Student: The target is a DUF2732 domain-containing protein from Providencia.

Its sequence: MKNKETKNISIGFGIATNERDFAAMTISAIRNDERKSLFDMFSSRLDAIACKAIKEKMAYDQIHQLLIGESEHFSNLAAELDHV

The starting minibinder: SLKELYLMAKVFARIANNAFGILLAQNPNADEEEVERIILLAVLIGLQALKLALESGEPATKEQGQEIFNKFKGFSLEEVKEESEKVKEEMLSQ

The predicted pose of the binder on its target:
């Protein structure tokens, strides 16, 4: 699996084996009517981040933190549903 | 459920972040236009990875992720913008 990371920085695109099994279970649990909503939510959030970063001419570290923060944002949203 | 939507968005946001970091490391002296291209390209790669996963019902393999990155990494700023609009139209109009 990891030997395919070689030529063009594949390491960041690989989903770890345990994460792949989780992601496959989660994807198969997503109903067809929810798939467009997921794509729309994801694309809207990333577009907003990109637009902000470009407009504000953010430093590279700031952009990196925004993208890391977006992943954490989704994790927090999921956790809030359990806690409410 | 909404929880599962958020957890999948988390995974693909990480892919976009990883693509950004890799592209930036390959272009350490990028000017302002190149940074704009890299940001939008990272977003495009995340969108394409999510599209593939939703269409196949399985997360992308490392080979598929690498293929997506290699396919788009050389796109110009205008090509990245055009391709981003195409993938959104494909996914949201169906």
């Amino acid at each position: 699996m990891k030997n395919k990371e070689t030529k063009n920085i594949s390491i960041g695109f690989g989903i770890a084996t345990n994460e792949r099994d989780f992601a496959a279970m989660t994807i198969s649990a997503i109903r067809n009517d929810e798939r467009k909503s997921l794509f729309d939510m994801f694309s809207s959030r990333l577009d907003a981040i990109a637009c902000k970063a470009i407009k504000e001419k953010m430093a590279y570290d700031q952009i990196h933190q925004l993208l890391i923060g977006e992943s954490e944002h989704f994790s927090n949203l999921a956790a809030e549903l359990d806690h409410v | 459920s909404l929880k599962e939507l958020y957890l999948m968005a988390k995974v693909f946001a990480r892919i976009a972040n990883n693509a950004f970091g890799i592209l930036l490391a390959q272009n350490p002296n990028a000017d302002e236009e190149e940074v704009e291209r890299i940001i939008l390209l990272a977003v495009l790669i995340g969108l394409q990875a999510l599209k593939l996963a939703l269409e196949s019902g399985e997360p992308a393999t490392k080979e598929q992720g690498q293929e997506i990155f290699n396919k788009f990494k050389g796109f110009s700023l205008e090509e990245v913008k055009e391709e981003s609009e195409k993938v959104k139209e494909e996914m949201l109009s169906q």

Tutor: All structures and binding effects here are computed rather than measured, so they may be mistaken.

Student: Up, down or flat: where does binding go after the binder mutation V35→Q?

Tutor: Flat, by prediction. Valine and glutamine both rest against the target's Y60, although the backbone of binder A30 loses its hydrogen bond to that tyrosine. The starting design remains the baseline, which changes only when a variant beats it.

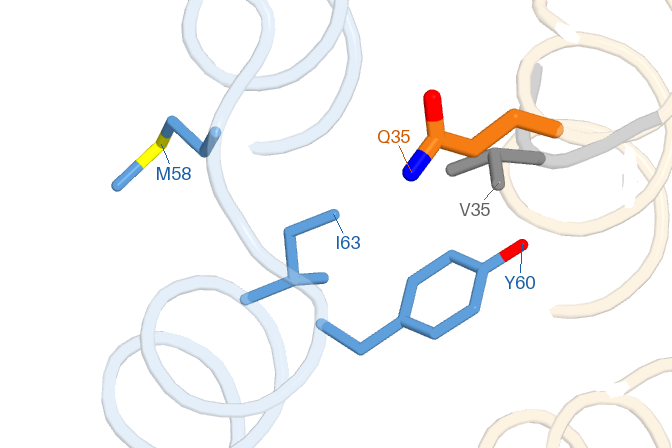
V35→Q near target M58, Y60 and I63, with the old side chain gray, the new one orange and target residues blue. The close-ups each come from a single predicted structure, whose polar contacts are dashed; the text goes by what most predictions agree on, which may be fewer bonds.

Student: Suppose the binder carries Y6→M. What happens to binding?

Tutor: It is predicted to weaken. From the binder's first helix, Y6 touches target M41, F74, L77, A78 and L81. Methionine no longer reaches L81, and a broad ring probably covers this hydrophobic patch better than a thin, flexible chain.

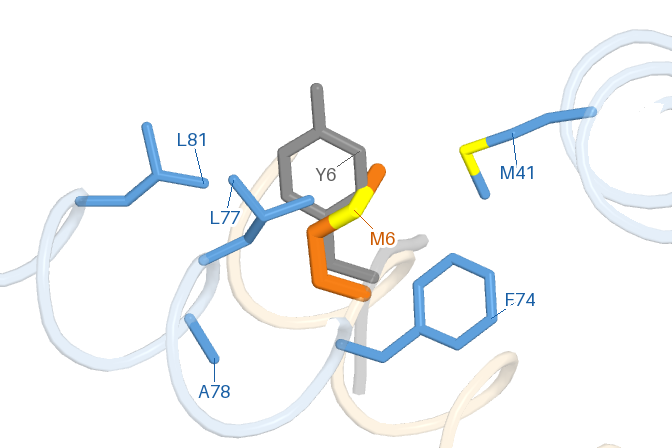
Y6→M with target M41, F74, L77, A78 and L81.

Student: How would you tag K10→T: better, worse or tie?

Tutor: A predicted tie. Threonine keeps the backbone hydrogen bond to target S71 and replaces lysine's packing against target S75 with a hydrogen bond to its backbone, apparently an even trade.

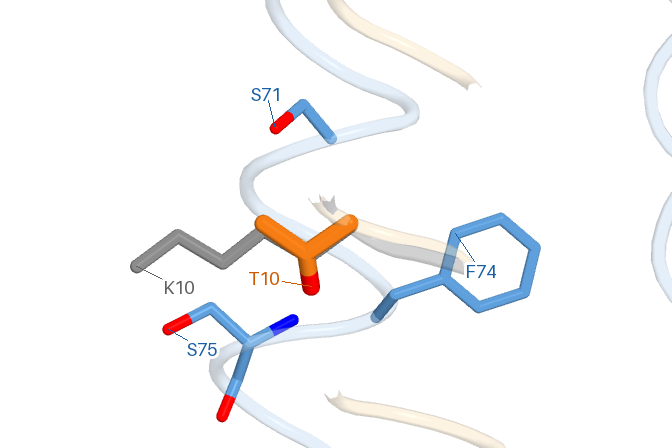
K10→T with target S71, F74 and S75.

Student: Judge K3→H: does binding drop?

Tutor: Yes, predicted binding drops. K3 lies against target A78 and forms a salt bridge with target D82. Histidine hydrogen-bonds to both, but the salt bridge disappears and the binder shifts. A mostly neutral ring seems a poor substitute for the positive charge.

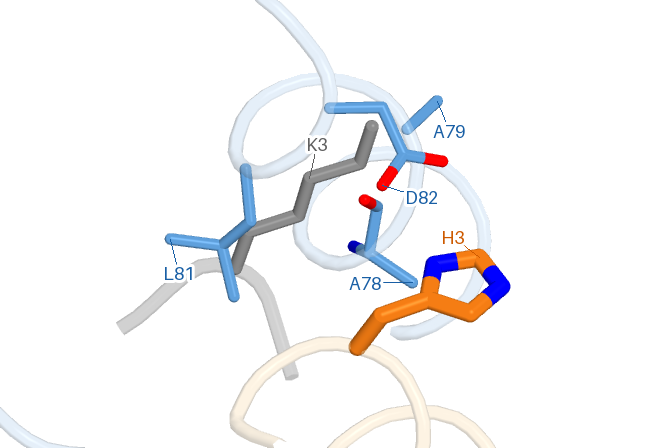
K3→H with target A78, L81 and D82, the old binder laid onto the new pose.

Student: Is binding up, down or flat after N17→A?

Tutor: Up, in the prediction. Asparagine hydrogen-bonds to target H64 and touches L67. Alanine bonds to H64 through its backbone and meets both L67 and I68 on the target. Its methyl group likely suits those nonpolar neighbours, and alanine also favors a helix. N17→A joins the baseline.

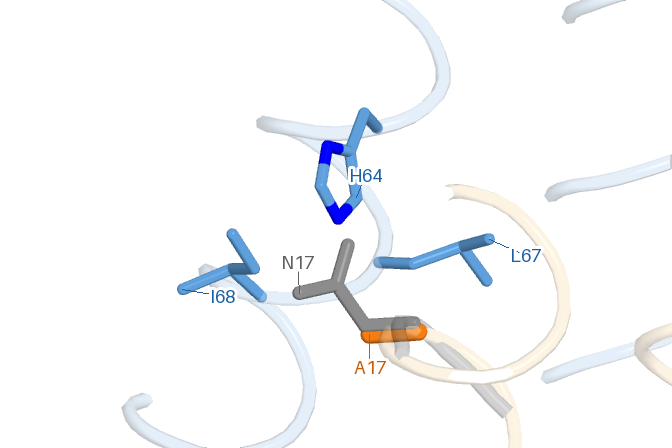
N17→A with target H64, L67 and I68.

Student: Suppose R14→E is added to that. What happens?

Tutor: Little change is expected. Arginine only grazes target S71. Glutamate hydrogen-bonds to it but sits near the negative charge of target E19, so the two effects may cancel.

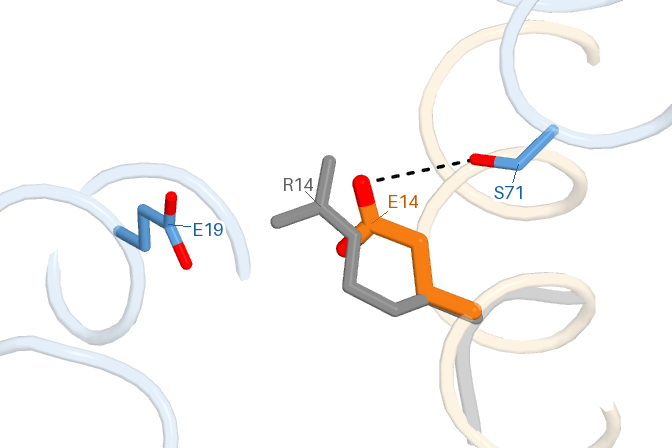
R14→E with target E19 and S71.

Student: Better, worse or tie for T61→Y?

Tutor: Far better, as computed. This loop threonine brushes target R20, while tyrosine has no lasting target contact, so its own contacts don't explain the gain. Elsewhere, binder Y6, A9 and V11 pick up target L38, F42 and F22 respectively, as some other contacts along the first helix fade. The baseline is now N17→A/T61→Y.

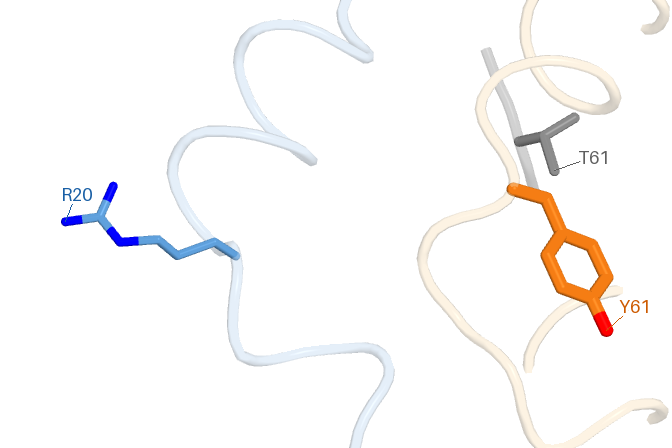
T61→Y with target R20.

Student: Your verdict on A9→M: does binding drop?

Tutor: Yes, it is predicted to. A9 sits against target F42 and F74. Methionine also reaches target L38 and M41, but binder Y6 loses L38 and binder L5 loses target E34. The extra bulk may disturb the seating of the first helix.

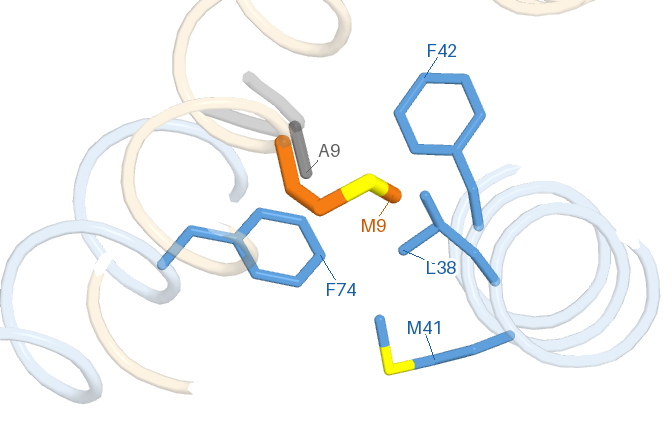
A9→M with target L38, M41, F42 and F74.

Student: Does A60→M send binding up, down or nowhere?

Tutor: Down, by prediction. The loop alanine skims target F22, and methionine finds no stable partner. The binder shifts, and its Y6, A9 and V11 lose the contacts that came with T61→Y, so the harm may be indirect.

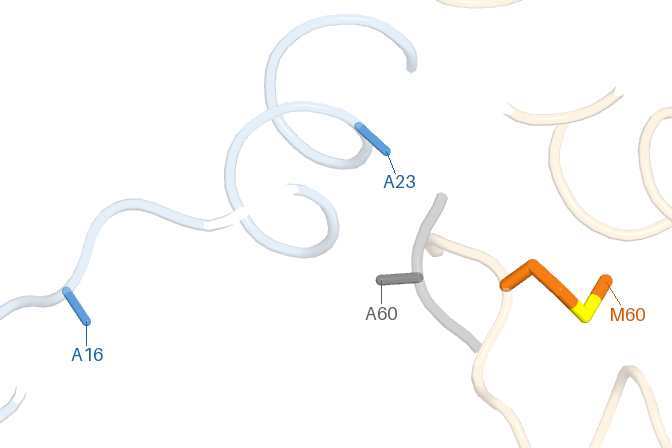
A60→M with target A16 and A23.

Student: What if K3→F is introduced?

Tutor: Binding is expected to weaken. Phenylalanine still touches target A78 and D82 and adds L81, but cannot form the salt bridge. Together with the histidine trial, this suggests that charge matters more here than added surface.

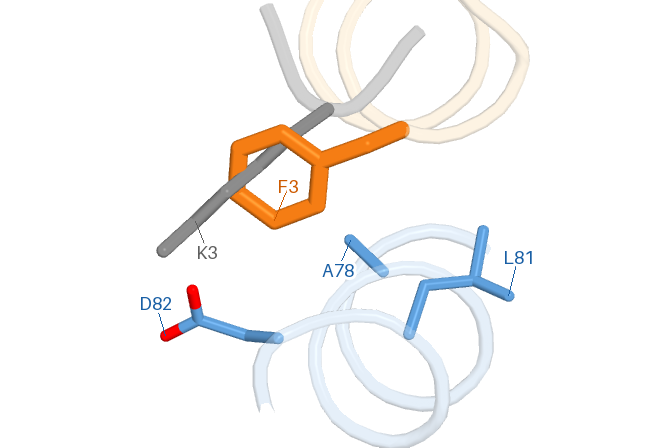
K3→F with target A78, L81 and D82.

Student: Which tag fits P28→Q: better, worse or tie?

Tutor: Tie, as modelled. Neither residue makes a persistent target contact from this loop, which may be why the swap is tolerated.

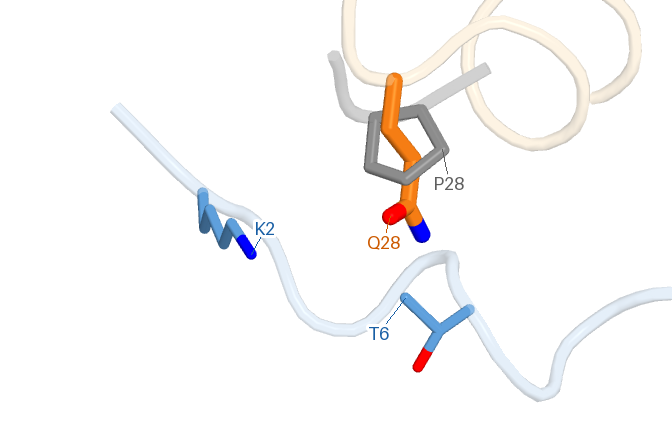
P28→Q with target K2 and T6.

Student: Judge E4→I: does binding fall?

Tutor: Yes, computed binding falls. Glutamate touches target M25, whereas isoleucine meets target I30. Binder Y6 and A9 also come away from target L38 and F42, and the new hydrophobic contact may not make up for that rearrangement.

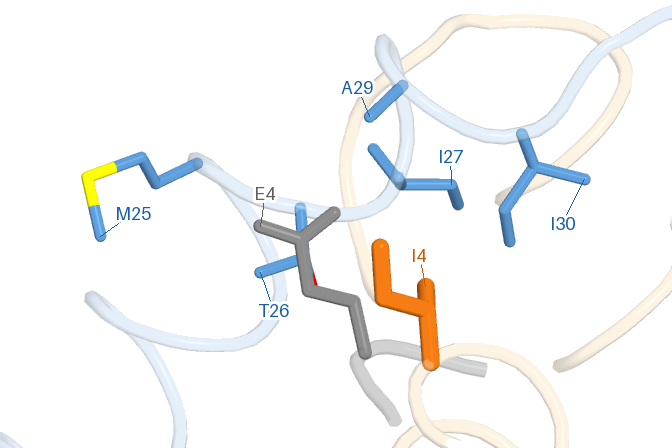
E4→I with target M25, T26, I27, A29 and I30.

Student: Up, down or flat after A17→G?

Tutor: Far down, in the prediction. The backbone hydrogen bond to target H64 survives, but without the methyl group the packing against target L67 and I68 is gone. Glycine may loosen the helix as well. Of the residues tried here, alanine fares best.

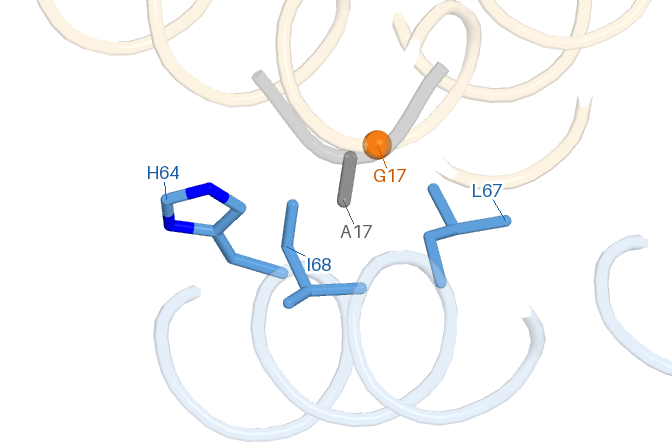
A17→G with target H64, L67 and I68.

Student: Suppose the mutation is K62→V. What follows?

Tutor: Weaker predicted binding. K62, in the third helix, has no consistent target partner, while valine reaches target I15. That gain doesn't explain the decline, though valine's poor fit to helices could contribute.

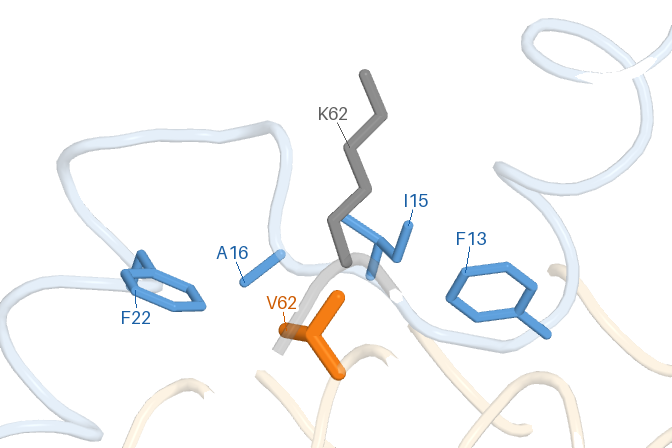
K62→V with target F13, I15, A16 and F22.

Student: Is Q66→K better, worse or a tie?

Tutor: A computed tie. Glutamine lightly brushes target I9, S10 and I11, and lysine only I9. Such glancing contacts probably contribute little.

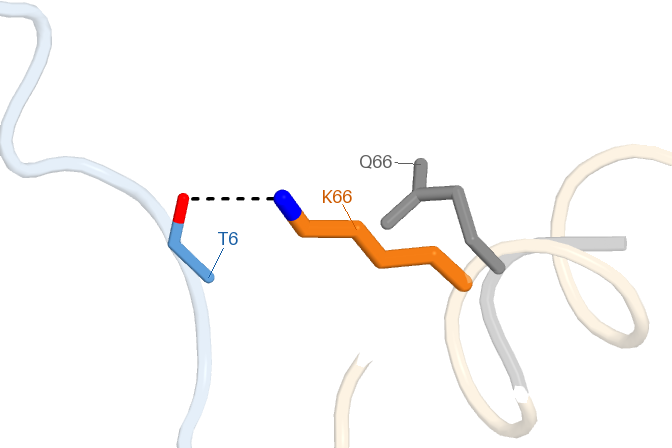
Q66→K with target T6, the old binder laid onto the new pose.

Student: How do you judge L24→A? Does binding drop?

Tutor: No, it is predicted to hold steady. Alanine touches target Y60 as leucine does, and binder F20 and N27 gain contacts with that ring, perhaps compensating for the smaller side chain.

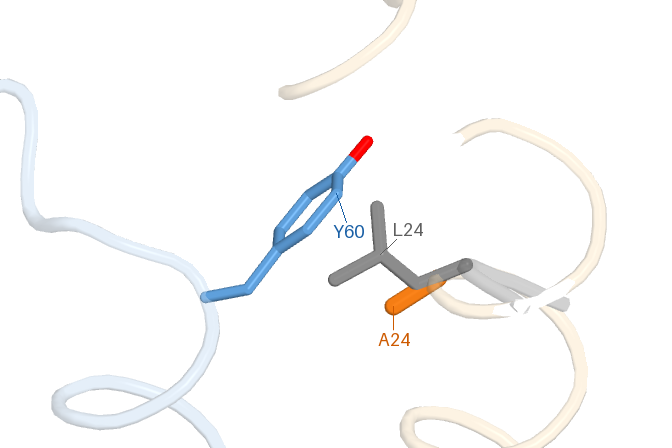
L24→A with target Y60.

Student: And binding after K10→Y: up, down or flat?

Tutor: Down, as modelled. Tyrosine keeps the backbone hydrogen bond to target S71 and the contact with S75, and adds packing on target S71 and F74. However, binder Y6 and A9 lose target L38 and F42. Since threonine is tolerated in the starting design, the ring's bulk is a likelier cause than the missing charge.

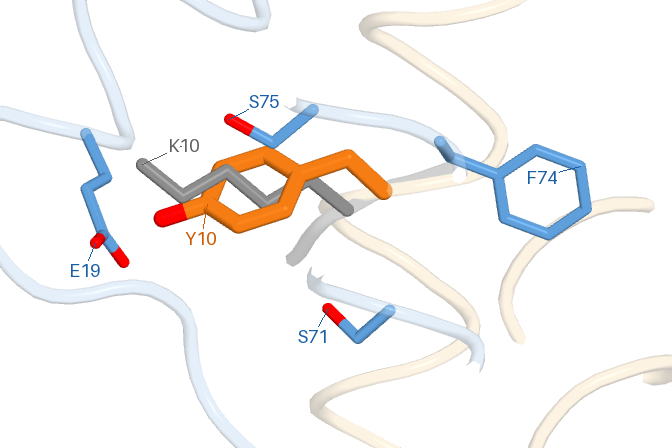
K10→Y with target E19, S71, F74 and S75.

Student: Suppose F12→A goes into the binder. What happens to binding?

Tutor: It is predicted to improve. Alanine keeps phenylalanine's contact with target F42, and the binder repositions so that its A13 meets F42 too, while giving up contacts with target I9, F22 and I30. A smaller side chain may let the helix settle around the target's ring. F12→A is carried into the baseline.

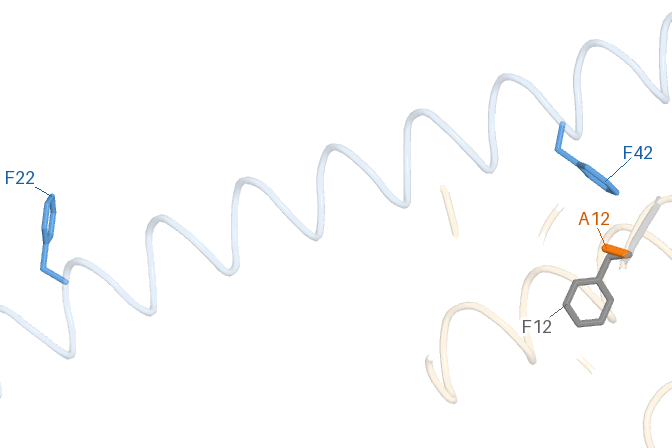
F12→A with target F22 and F42.

Student: Tag L47→Y: better, worse or tie?

Tutor: Tie, by prediction. From the second helix, leucine touches target F39, F42 and S43. Tyrosine keeps these, reaches target L46, and hydrogen-bonds to target D47 and the S43 backbone. The cost of taking its hydroxyl out of water may offset those additions.

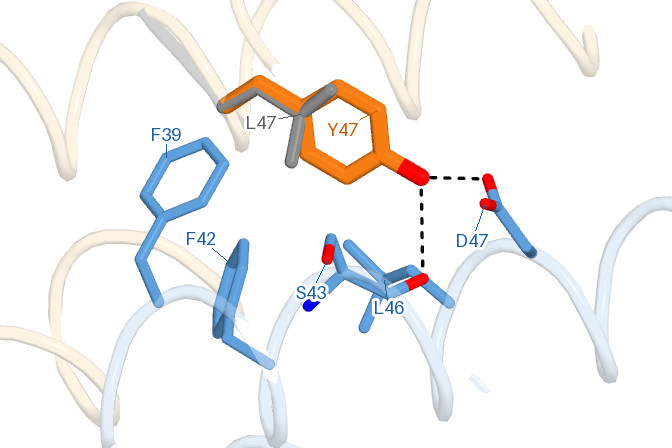
L47→Y with target F39, F42, S43, L46 and D47.

Student: Which design ranks highest overall?

Tutor: F12→A/N17→A/T61→Y, which is predicted to bind far better than the start and has a confidently modelled interface.

Its sequence: SLKELYLMAKVAARIAANAFGILLAQNPNADEEEVERIILLAVLIGLQALKLALESGEPAYKEQGQEIFNKFKGFSLEEVKEESEKVKEEMLSQ

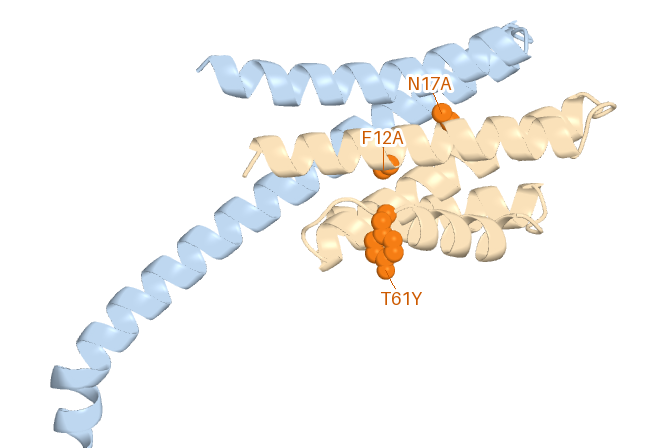
The final complex, with the target pale blue, the binder pale orange and the F12→A/N17→A/T61→Y side chains as orange spheres.

Student: So what does this target want from a binder?

Tutor: The predictions favor helices that cover its long hydrophobic face. On the binder's first helix, they favor alanine at 9 and 12 against target F42, and at 17 against target L67 and I68. Larger rings flank this stretch: binder Y6 meets target L38, L77, A78 and L81, and binder F20 meets target I63, H64 and L67. Lysine is preferred at binder position 3, opposite target D82, and tyrosine at 61, for reasons the contacts leave open.

The binder's nonpolar I39, V43, L47, L50 and L54 extend the interface, and its E32 and K88 form salt bridges with target K57 and D47. Apart from L47, these positions and F20 are supported by the modelled structure alone.

The predictions argue against removing the binder's charge at 3 or its ring at 6, adding bulk at 9 or 10, and placing glycine at 17. They also disfavor the hydrophobic swaps tried at 4, 60 and 62. A side chain that touches more of the target does not reliably improve predicted binding, and how the whole helix sits seems to matter more.